# Designing a Binder for a Universal Stress Protein: A Worked Example

The target is a universal stress protein from Myxococcota, and the binder is an 80-residue minibinder. All structures and binding outcomes below were computed; nothing was measured at the bench.

Target sequence: MHWKTILVPHDFSSSANHAAALARDEAKLHGGTIVLLHVVDLPRQLPQNAVIPTDSGAQLSVKDYATQSAQAHLEDLSARLAKDGVTATTAVRLGNAVDEINRYVDENSVSLIVMGTHGHTGIRAMLAGSVTEKVVRSAKVPVLTVRHPE

Starting binder sequence: MDVLEEIENAEVSVDISFEGKILVSAYEGSDGRVSLPVFERNYDDDDIILEAAERYPEDDDILSSMVSFGERLAERLAER

The predicted pose of the binder on its target:
């Protein structure tokens, strides 16, 4: 079985960048595709009607601004992957990271999740309660975790 | 040397897990050789429950894909 669709949850950290690079190298070898997923987790105390002015003078809800900002960041990452010869699509979800990652896998044809971690391998080296730890424990597809210093 | 201890001491390592268990690990050993142990352990437990190759025979599509993927990753790690 080849990894046809690789999900890379991305929080714009260096750890997520290492995971994306590993997924890129694998996808390039086998003609697989990457889905870059970011989950926006807004504070519960935030007023639902809160708005942010834009450079054009239009106003966006905080929800829409965060979603559009995340989408723009993912599209930039996708463009860099395309320069390396790898097709990557982007997705932004709102909610709890673990729940939305697992929901994405349930609703889509994902063959592999690739995530980064700090420190040692396995769950005992992961930060307790981290998104990576919880995904590893709960995912219904294989999860590749990569530990890289720095 | 304990395989788990070697994995923990490696500078760069990759684990491939399925259904809450680690089945394949790729790491660079202290002698500079890249290792790809195939085993089964719970994330919370250091004991190797059973060799993945015995439970998931070589012709098993999931295990075969995970091992093949891990072999290519180990080769890329060794090239660094």
């Amino acid at each position: 079985m080849h990894w046809k669709t690789i999900l890379v949850p991305h929080d714009f950290s260096s750890s997520a960048n290492h995971a994306a690079a590993l997924a890129r190298d694998e996808a390039k070898l086998h003609g697989g595709t990457i889905v870059l997923l970011h989950v926006v987790d807004l504070p519960r105390q935030l007023p639902q009607n809160a708005v942010i002015p834009t450079d054009s003078g239009a106003q966006l809800s905080v929800k829409d601004y965060a979603t559009q900002s995340a989408q723009a960041h993912l599209e930039d990452l996708s463009a860099r992957l395309a320069k390396d010869g790898v097709t990557a699509t982007t997705a932004v979800r709102l909610g709890n990271a673990v729940d939305e990652i697992n929901r994405y896998v349930d609703e889509n044809s994902v063959s592999l999740i690739v995530m980064g971690t700090h420190g040692h391998t396995g769950i005992r080296a992961m930060l307790a309660g981290s998104v990576t730890e919880k995904v590893v424990r709960s995912a219904k597809v294989p999860v590749l975790t990569v530990r890289h210093p720095e | 040397m304990d395989v788990l201890e070697e994995i923990e001491n490696a500078e760069v390592s990759v684990d491939i897990s399925f259904e809450g268990k680690i089945l394949v690990s790729a790491y660079e050993g202290s002698d500079g050789r890249v290792s790809l142990p195939v085993f089964e352990r719970n994330y919370d437990d250091d004991d190797i429950i059973l060799e993945a190759a015995e439970r998931y025979p070589e012709d098993d599509d999931i295990l075969s894909s995970m091992v093949s993927f891990g072999e290519r990753l180990a080769e890329r790690l060794a090239e660094r």

## The site

The target offers three surfaces. One is an edge strand, Val143 to Arg147, with His148 and Pro149 just beyond it. The second is a greasy patch around Trp3, Leu112, Leu144 and Pro142. The third is a helix carrying the acidic residues Asp25 and Glu26.

In the starting design, the binder's first strand (residues 12 to 18) paired with the target's edge strand through backbone hydrogen bonds. The binder's last helix lay across the other two surfaces: Phe69 met Trp3 and its neighbors, while Arg72 and Arg76 faced Glu26 and Asp25. Each round below edited the best design so far, called the baseline.

## Round 1: E11G + S65D

The E11G + S65D variant was predicted to bind the target less avidly than the baseline, which stayed in place. In the baseline, Glu11 packed against Pro149 and its backbone hydrogen-bonded to Arg147, while Ser65 sat by Met1 and Trp3 and bonded to Met1's backbone. The model found no reliable placement for the variant, so its contacts cannot explain the result.

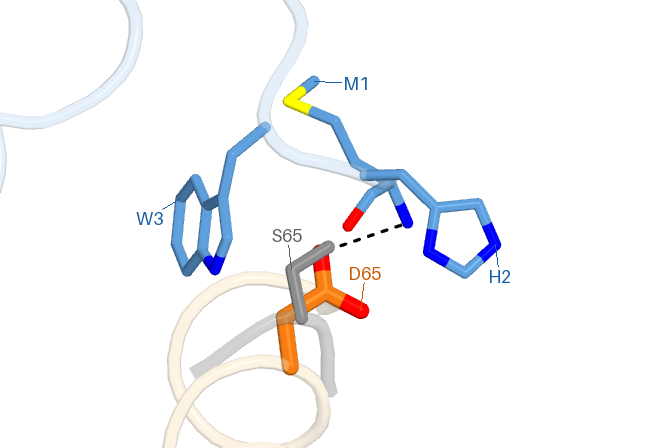
S65D on the binder, with the old side chain in gray, the new one in orange and target residues Met1, His2 and Trp3 in blue. The close-ups each come from a single predicted structure, whose polar contacts are dashed; some don't hold up in repeat predictions, and the text doesn't count them.

## Round 2: F69L + L73V

Here F69L + L73V raised predicted binding by a large margin, and the variant became the baseline. Both residues are on the last helix. Leu69 touched the same target residues as Phe69 had: Trp3, Glu26, Leu112 and Leu144. Val73 gave up Leu73's packing on Leu22 for a faint brush with Leu144, and Ser65 lost its bond to Met1's backbone. The contacts do not account for so large a gain.

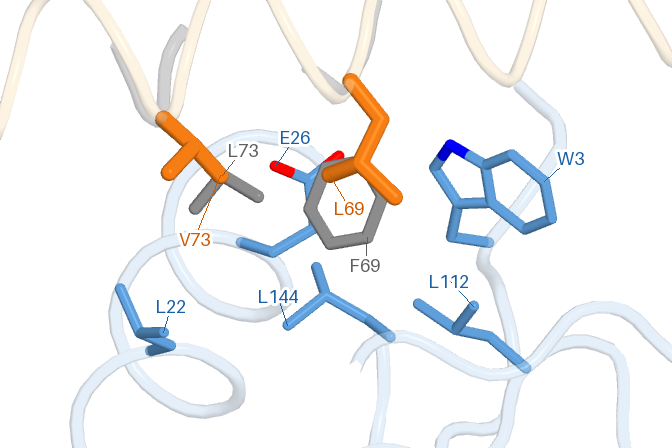
F69L and L73V on the binder, with target residues Trp3, Leu22, Glu26, Leu112 and Leu144.

## Round 3: E8D + R76P

The way I see it, E8D + R76P was a heavy loss for predicted binding, and the baseline stood. Glu8's backbone bond to Arg147 gave way to light contacts around Arg124. Arg76 had packed on Asp25 and formed a salt bridge with it; Pro76 held nothing steadily. Losing a positive charge opposite an acidic residue probably hurt, although the two edits were not separated.

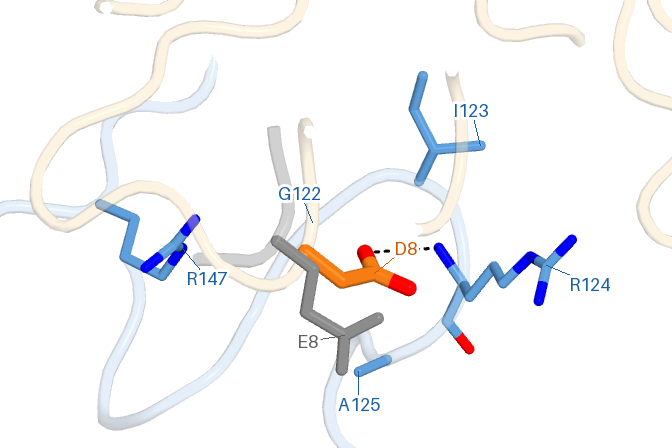
E8D on the binder, with target residues Gly122, Ile123, Arg124, Ala125 and Arg147.

## Round 4: S65D + L69F

If S65D + L69F were applied to the binder, binding would be expected to go down, so neither edit was kept. Asp65 still packed on Trp3 but exchanged His2 for Met1. Phe69, the starting residue restored, touched exactly what Leu69 did. The contacts look nearly equivalent and do not explain the drop.

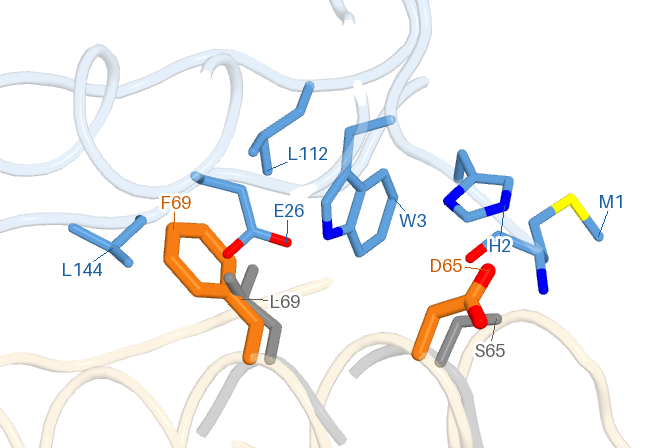
S65D and L69F on the binder, with target residues Met1, His2, Trp3, Glu26, Leu112 and Leu144.

## Round 5: F18W + D45E

With F18W + D45E, the modelled binder held the target less firmly, and the baseline remained. Trp18, at the end of the first strand, packed on Val141 and Pro142 just as Phe18 had. Asp45's slight touch on Arg124 disappeared. Elsewhere, Val73 and Leu77 gained packing on Leu22, while Val12 lost His148. This mixed picture gives no clear reason for the result.

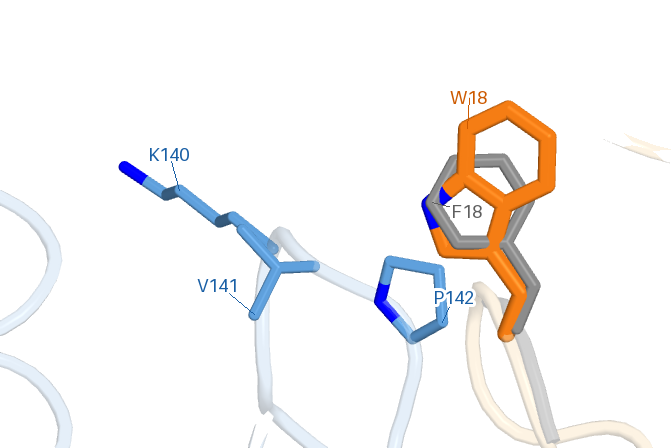
F18W on the binder, with target residues Lys140, Val141 and Pro142.

## Round 6: D15T + F18Q

Following D15T + F18Q, the complex showed badly impaired binding by prediction, and the baseline stayed. Asp15 had paired backbone to backbone with Thr145, and Phe18 had packed on Val141 and Pro142. The variant had no dependable pose. Polar glutamine is probably a poor match for that nonpolar patch, but D15T may share the blame.

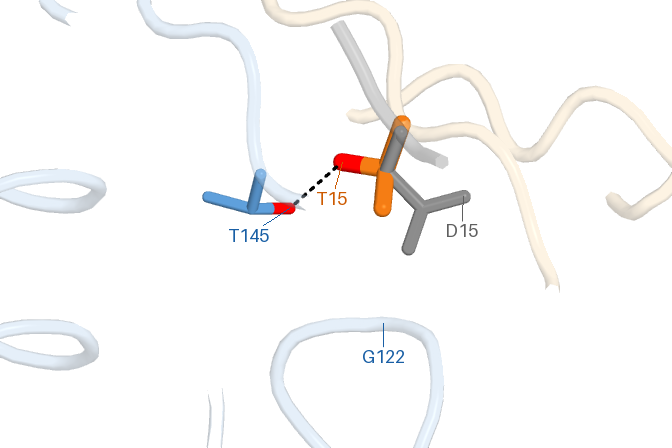
D15T on the binder, with target residues Gly122 and Thr145.

## Round 7: A10V + F18L

The A10V + F18L variant was predicted to bind the target far less avidly than the baseline, which was retained. Leu18 kept Phe18's partners, Val141 and Pro142. The backbones of Ala10 and Ile7, however, lost their hydrogen bonds to Arg147, as did Ser13 its additional one. Those losses may matter more than Arg55's new packing on Lys140.

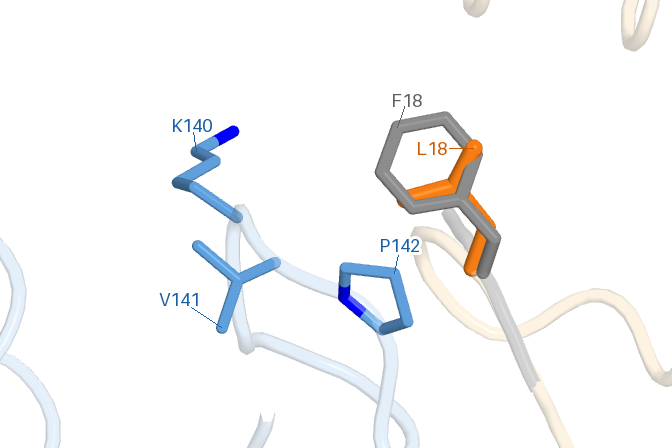
F18L on the binder, with target residues Lys140, Val141 and Pro142.

## Round 8: E8D + M66V

Here E8D + M66V kept predicted binding about steady, and the baseline was left unchanged. Asp8 again lost the backbone bond to Arg147, keeping only a light touch. Val66, on the last helix, held on to Pro142 but let go of Trp3, perhaps because valine is smaller than methionine. Since E8D was tolerated in this pairing, R76P becomes the likelier culprit in round 3.

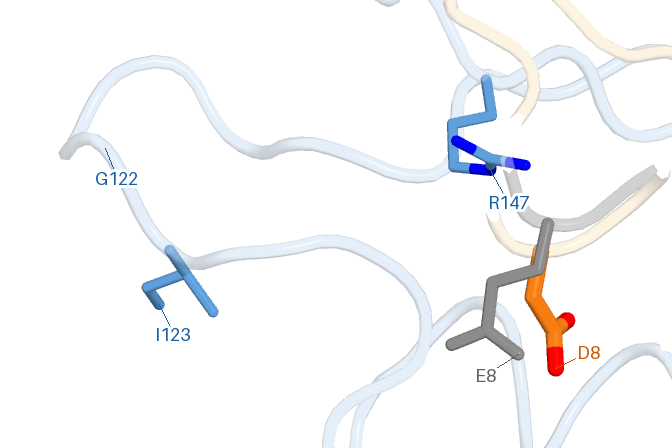
E8D on the binder, with target residues Gly122, Ile123 and Arg147.

## Round 9: S13V + S17I

The way I see it, S13V + S17I was a plain gain for predicted binding, and it became the new baseline. Both residues are on the first strand, and both kept their backbone pairing, with Arg147 and Val143 respectively. Val13 gave up serine's extra bond to Arg147, while Ile17 newly packed on Val136, a good nonpolar match that may have helped. The pose also shifted: Asp15 bonded to Ile123's backbone, but Ile7 and Ala10 lost their backbone bonds to Arg147.

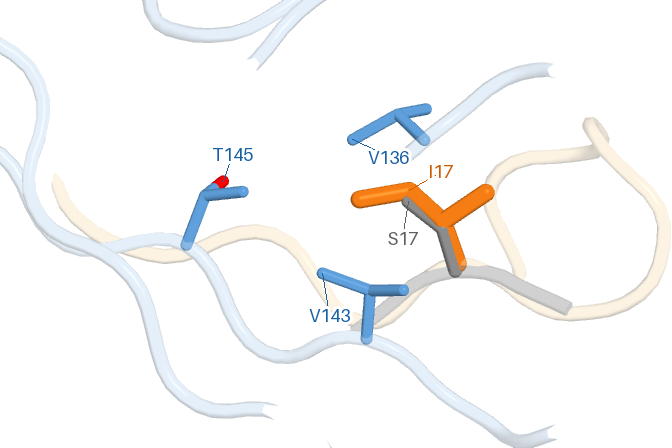
S17I on the binder, with target residues Val136, Val143 and Thr145.

## Round 10: V12H + I16W

If V12H + I16W were applied to the binder, binding would be expected to go down sharply; the baseline held. Val12 had packed on Thr121 and Gly122, and Ile16 on Leu144. No trustworthy pose emerged for the variant. Tryptophan's much greater bulk may not fit at position 16, though histidine could equally be at fault.

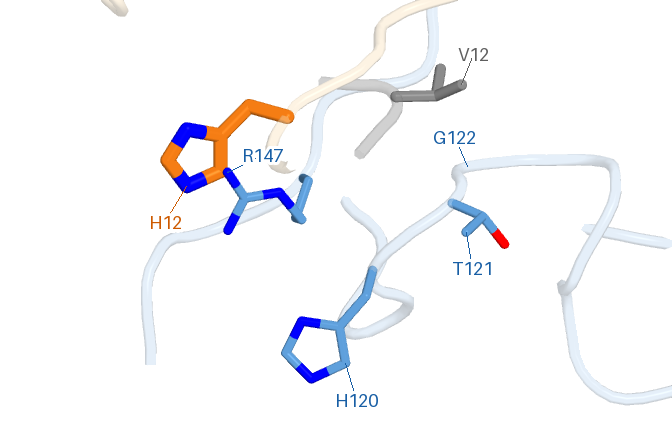
V12H on the binder, laid onto the earlier design's pose, with target residues His120, Thr121, Gly122 and Arg147.

## Round 11: V12L + E40F

With V12L + E40F, the modelled binder held the target less firmly, and the edits were dropped. Leu12 lost Thr121 and Gly122 and only grazed Arg147. Position 40 had no steady contact before or after. The pose shifted, costing Glu28's salt bridge with Arg147 and Arg55's grip on Lys140, yet restoring Ala10's backbone bond to Arg147. The contacts do not settle which change mattered.

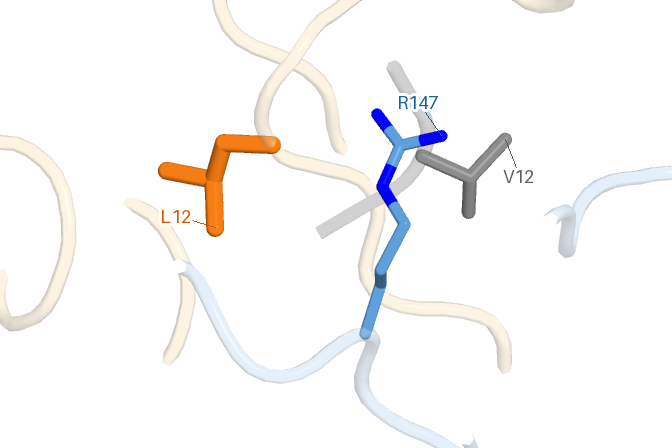
V12L, with the old binder laid onto the new pose, and target residue Arg147.

## Round 12: I17L + L69Q

Following I17L + L69Q, the complex showed severely impaired binding by prediction, and the baseline stayed. Ile17 had packed on Val136; Leu69 had packed on Trp3, Glu26, Leu112 and Leu144. The variant's pose could not be trusted. Polar glutamine probably suits that largely greasy pocket badly, though I17L was not tested apart from it.

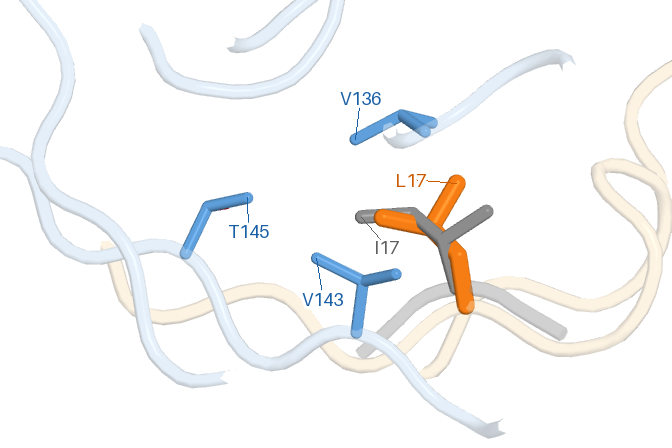
I17L on the binder, with target residues Val136, Val143 and Thr145.

## Round 13: I62T + S65H

The I62T + S65H variant was predicted to bind the target far less avidly than the baseline, which was kept. His65 preserved serine's contacts, including the hydrogen bond to His2. Thr62 lost isoleucine's packing on His2 and Trp3, perhaps because it is smaller and more polar. Ile7 and Ala10 regained backbone bonds to Arg147, without rescuing the design.

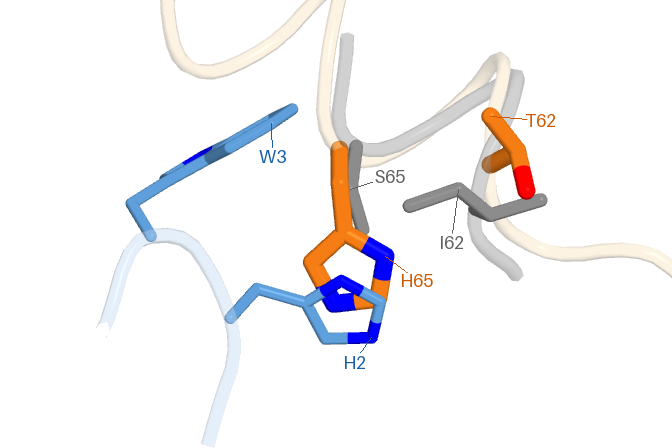
I62T and S65H on the binder, with target residues His2 and Trp3.

## Round 14: V12T + I16P

Here V12T + I16P lowered predicted binding drastically, and the baseline stood. The same two positions had packed on Thr121, Gly122 and Leu144. Again the model gave no pose worth reading. Proline fits poorly in a strand, which may be the reason, but V12T cannot be cleared.

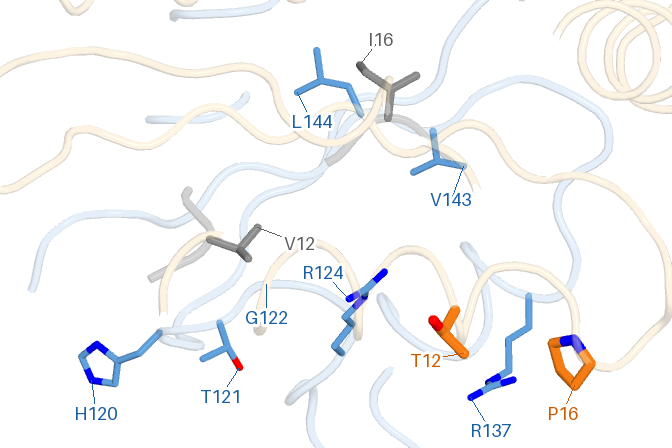
V12T and I16P on the binder, laid onto the earlier design's pose, with target residues His120, Thr121, Gly122, Arg124, Arg137, Val143 and Leu144.

## Round 15: I16Y + R55M

The way I see it, I16Y + R55M was a loss for predicted binding, and the baseline remained. Tyr16 kept Leu144 and added Pro142. Arg55 had packed on Lys140 and hydrogen-bonded to its backbone; Met55 did neither, and its side chain cannot replace that bond. This may have contributed, but the whole pose also differed.

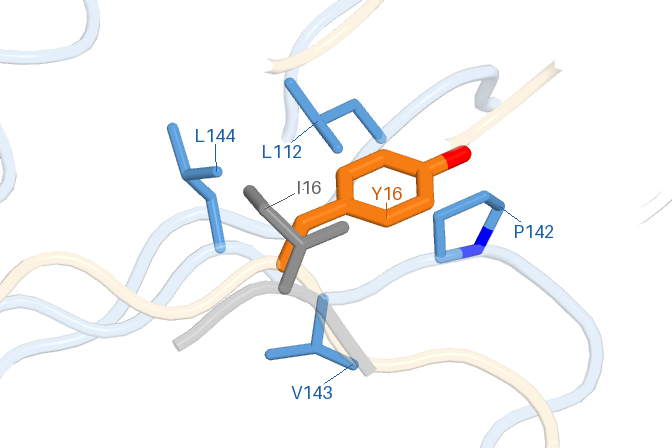
I16Y on the binder, with target residues Leu112, Pro142, Val143 and Leu144.

## Round 16: D61N + S65L

If D61N + S65L were applied to the binder, binding would be expected to go down, so the baseline was unchanged. Asp61's faint touch on His2 vanished. Leu65 kept Trp3 but lost His2, including a hydrogen bond that its nonpolar side chain cannot make. That may explain part of the drop, although the pose shifted as well.

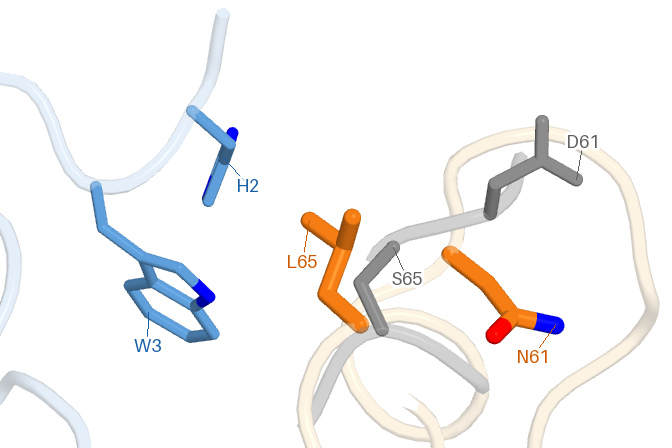
D61N and S65L on the binder, with target residues His2 and Trp3.

## Round 17: E11D + R41Q

With E11D + R41Q, the modelled binder held the target more firmly, and the variant became the baseline. Asp11 exchanged glutamate's salt bridge with Arg147 for packing on Pro149. Position 41 had no steady contact either way. The backbones of Ile7 and Ala10 bonded to Arg147 again, which may have helped, though the same bonds did not save round 13.

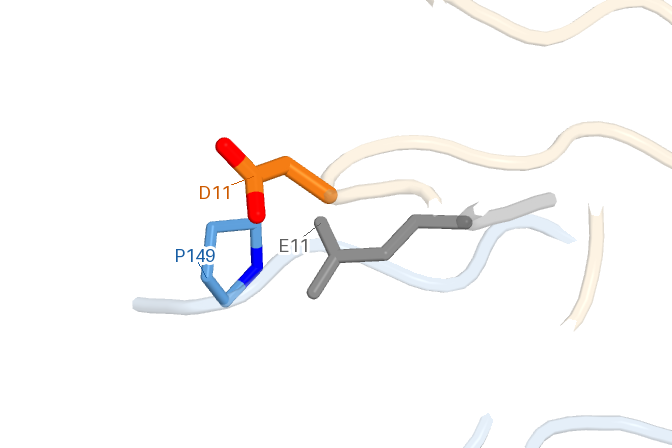
E11D, with the old binder laid onto the new pose, and target residue Pro149.

## Round 18: I22T + G70A

Following I22T + G70A, the complex showed impaired binding by prediction, and the baseline stayed. Ile22, on the second strand, had packed on Arg124; the smaller, more polar Thr22 lost that contact, a plausible cause. Position 70 touched nothing steadily before or after. New backbone bonds from Glu8 and Gly20 did not make up the difference.

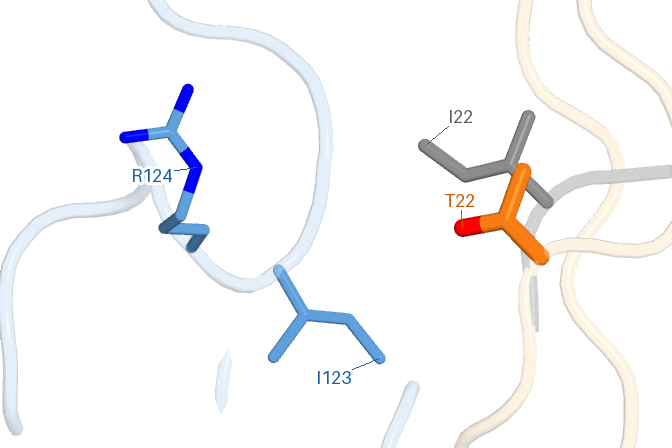
I22T on the binder, with target residues Ile123 and Arg124.

## The final design

The best design was the one from round 17, carrying E11D, S13V, S17I, R41Q, F69L and L73V. It was predicted to bind far better than the start.

Final binder sequence: MDVLEEIENADVVVDIIFEGKILVSAYEGSDGRVSLPVFEQNYDDDDIILEAAERYPEDDDILSSMVSLGERVAERLAER

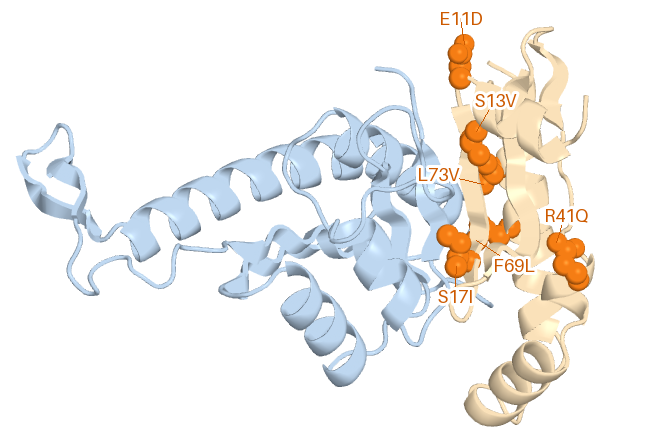
The whole final complex, with the target in pale blue, the binder in pale orange and the side chains that differ from the start as orange spheres.

## What this target wants from a binder

The predictions favor a binder strand paired along Val143 to Arg147, with nonpolar side chains. Val12, Ile16 and Phe18 each outlasted three different replacements, always in paired edits, so keeping them is the safer choice. Val13 and Ile17 arrived together in a favorable round, and Ile17 gives Val136 a nonpolar partner. Asp11 beside Pro149 also came with a gain, shared with an edit at a position that made no steady contact.

On the last helix, the predictions favor leucine at 69, isoleucine at 62 and serine at 65, where aspartate, histidine and leucine all appeared in losing pairs. Arginines at 72 and 76 suit the acidic Asp25 and Glu26. Arg55, which grips Lys140, and Ile22, which packs on Arg124, also look worth keeping.

What to avoid, with the caution that paired edits demand, is a polar side chain facing the greasy patch at 18 or 69, and proline at 16 or 76. Finally, contacts alone are an imperfect guide: the largest predicted gain came with no visible improvement in them.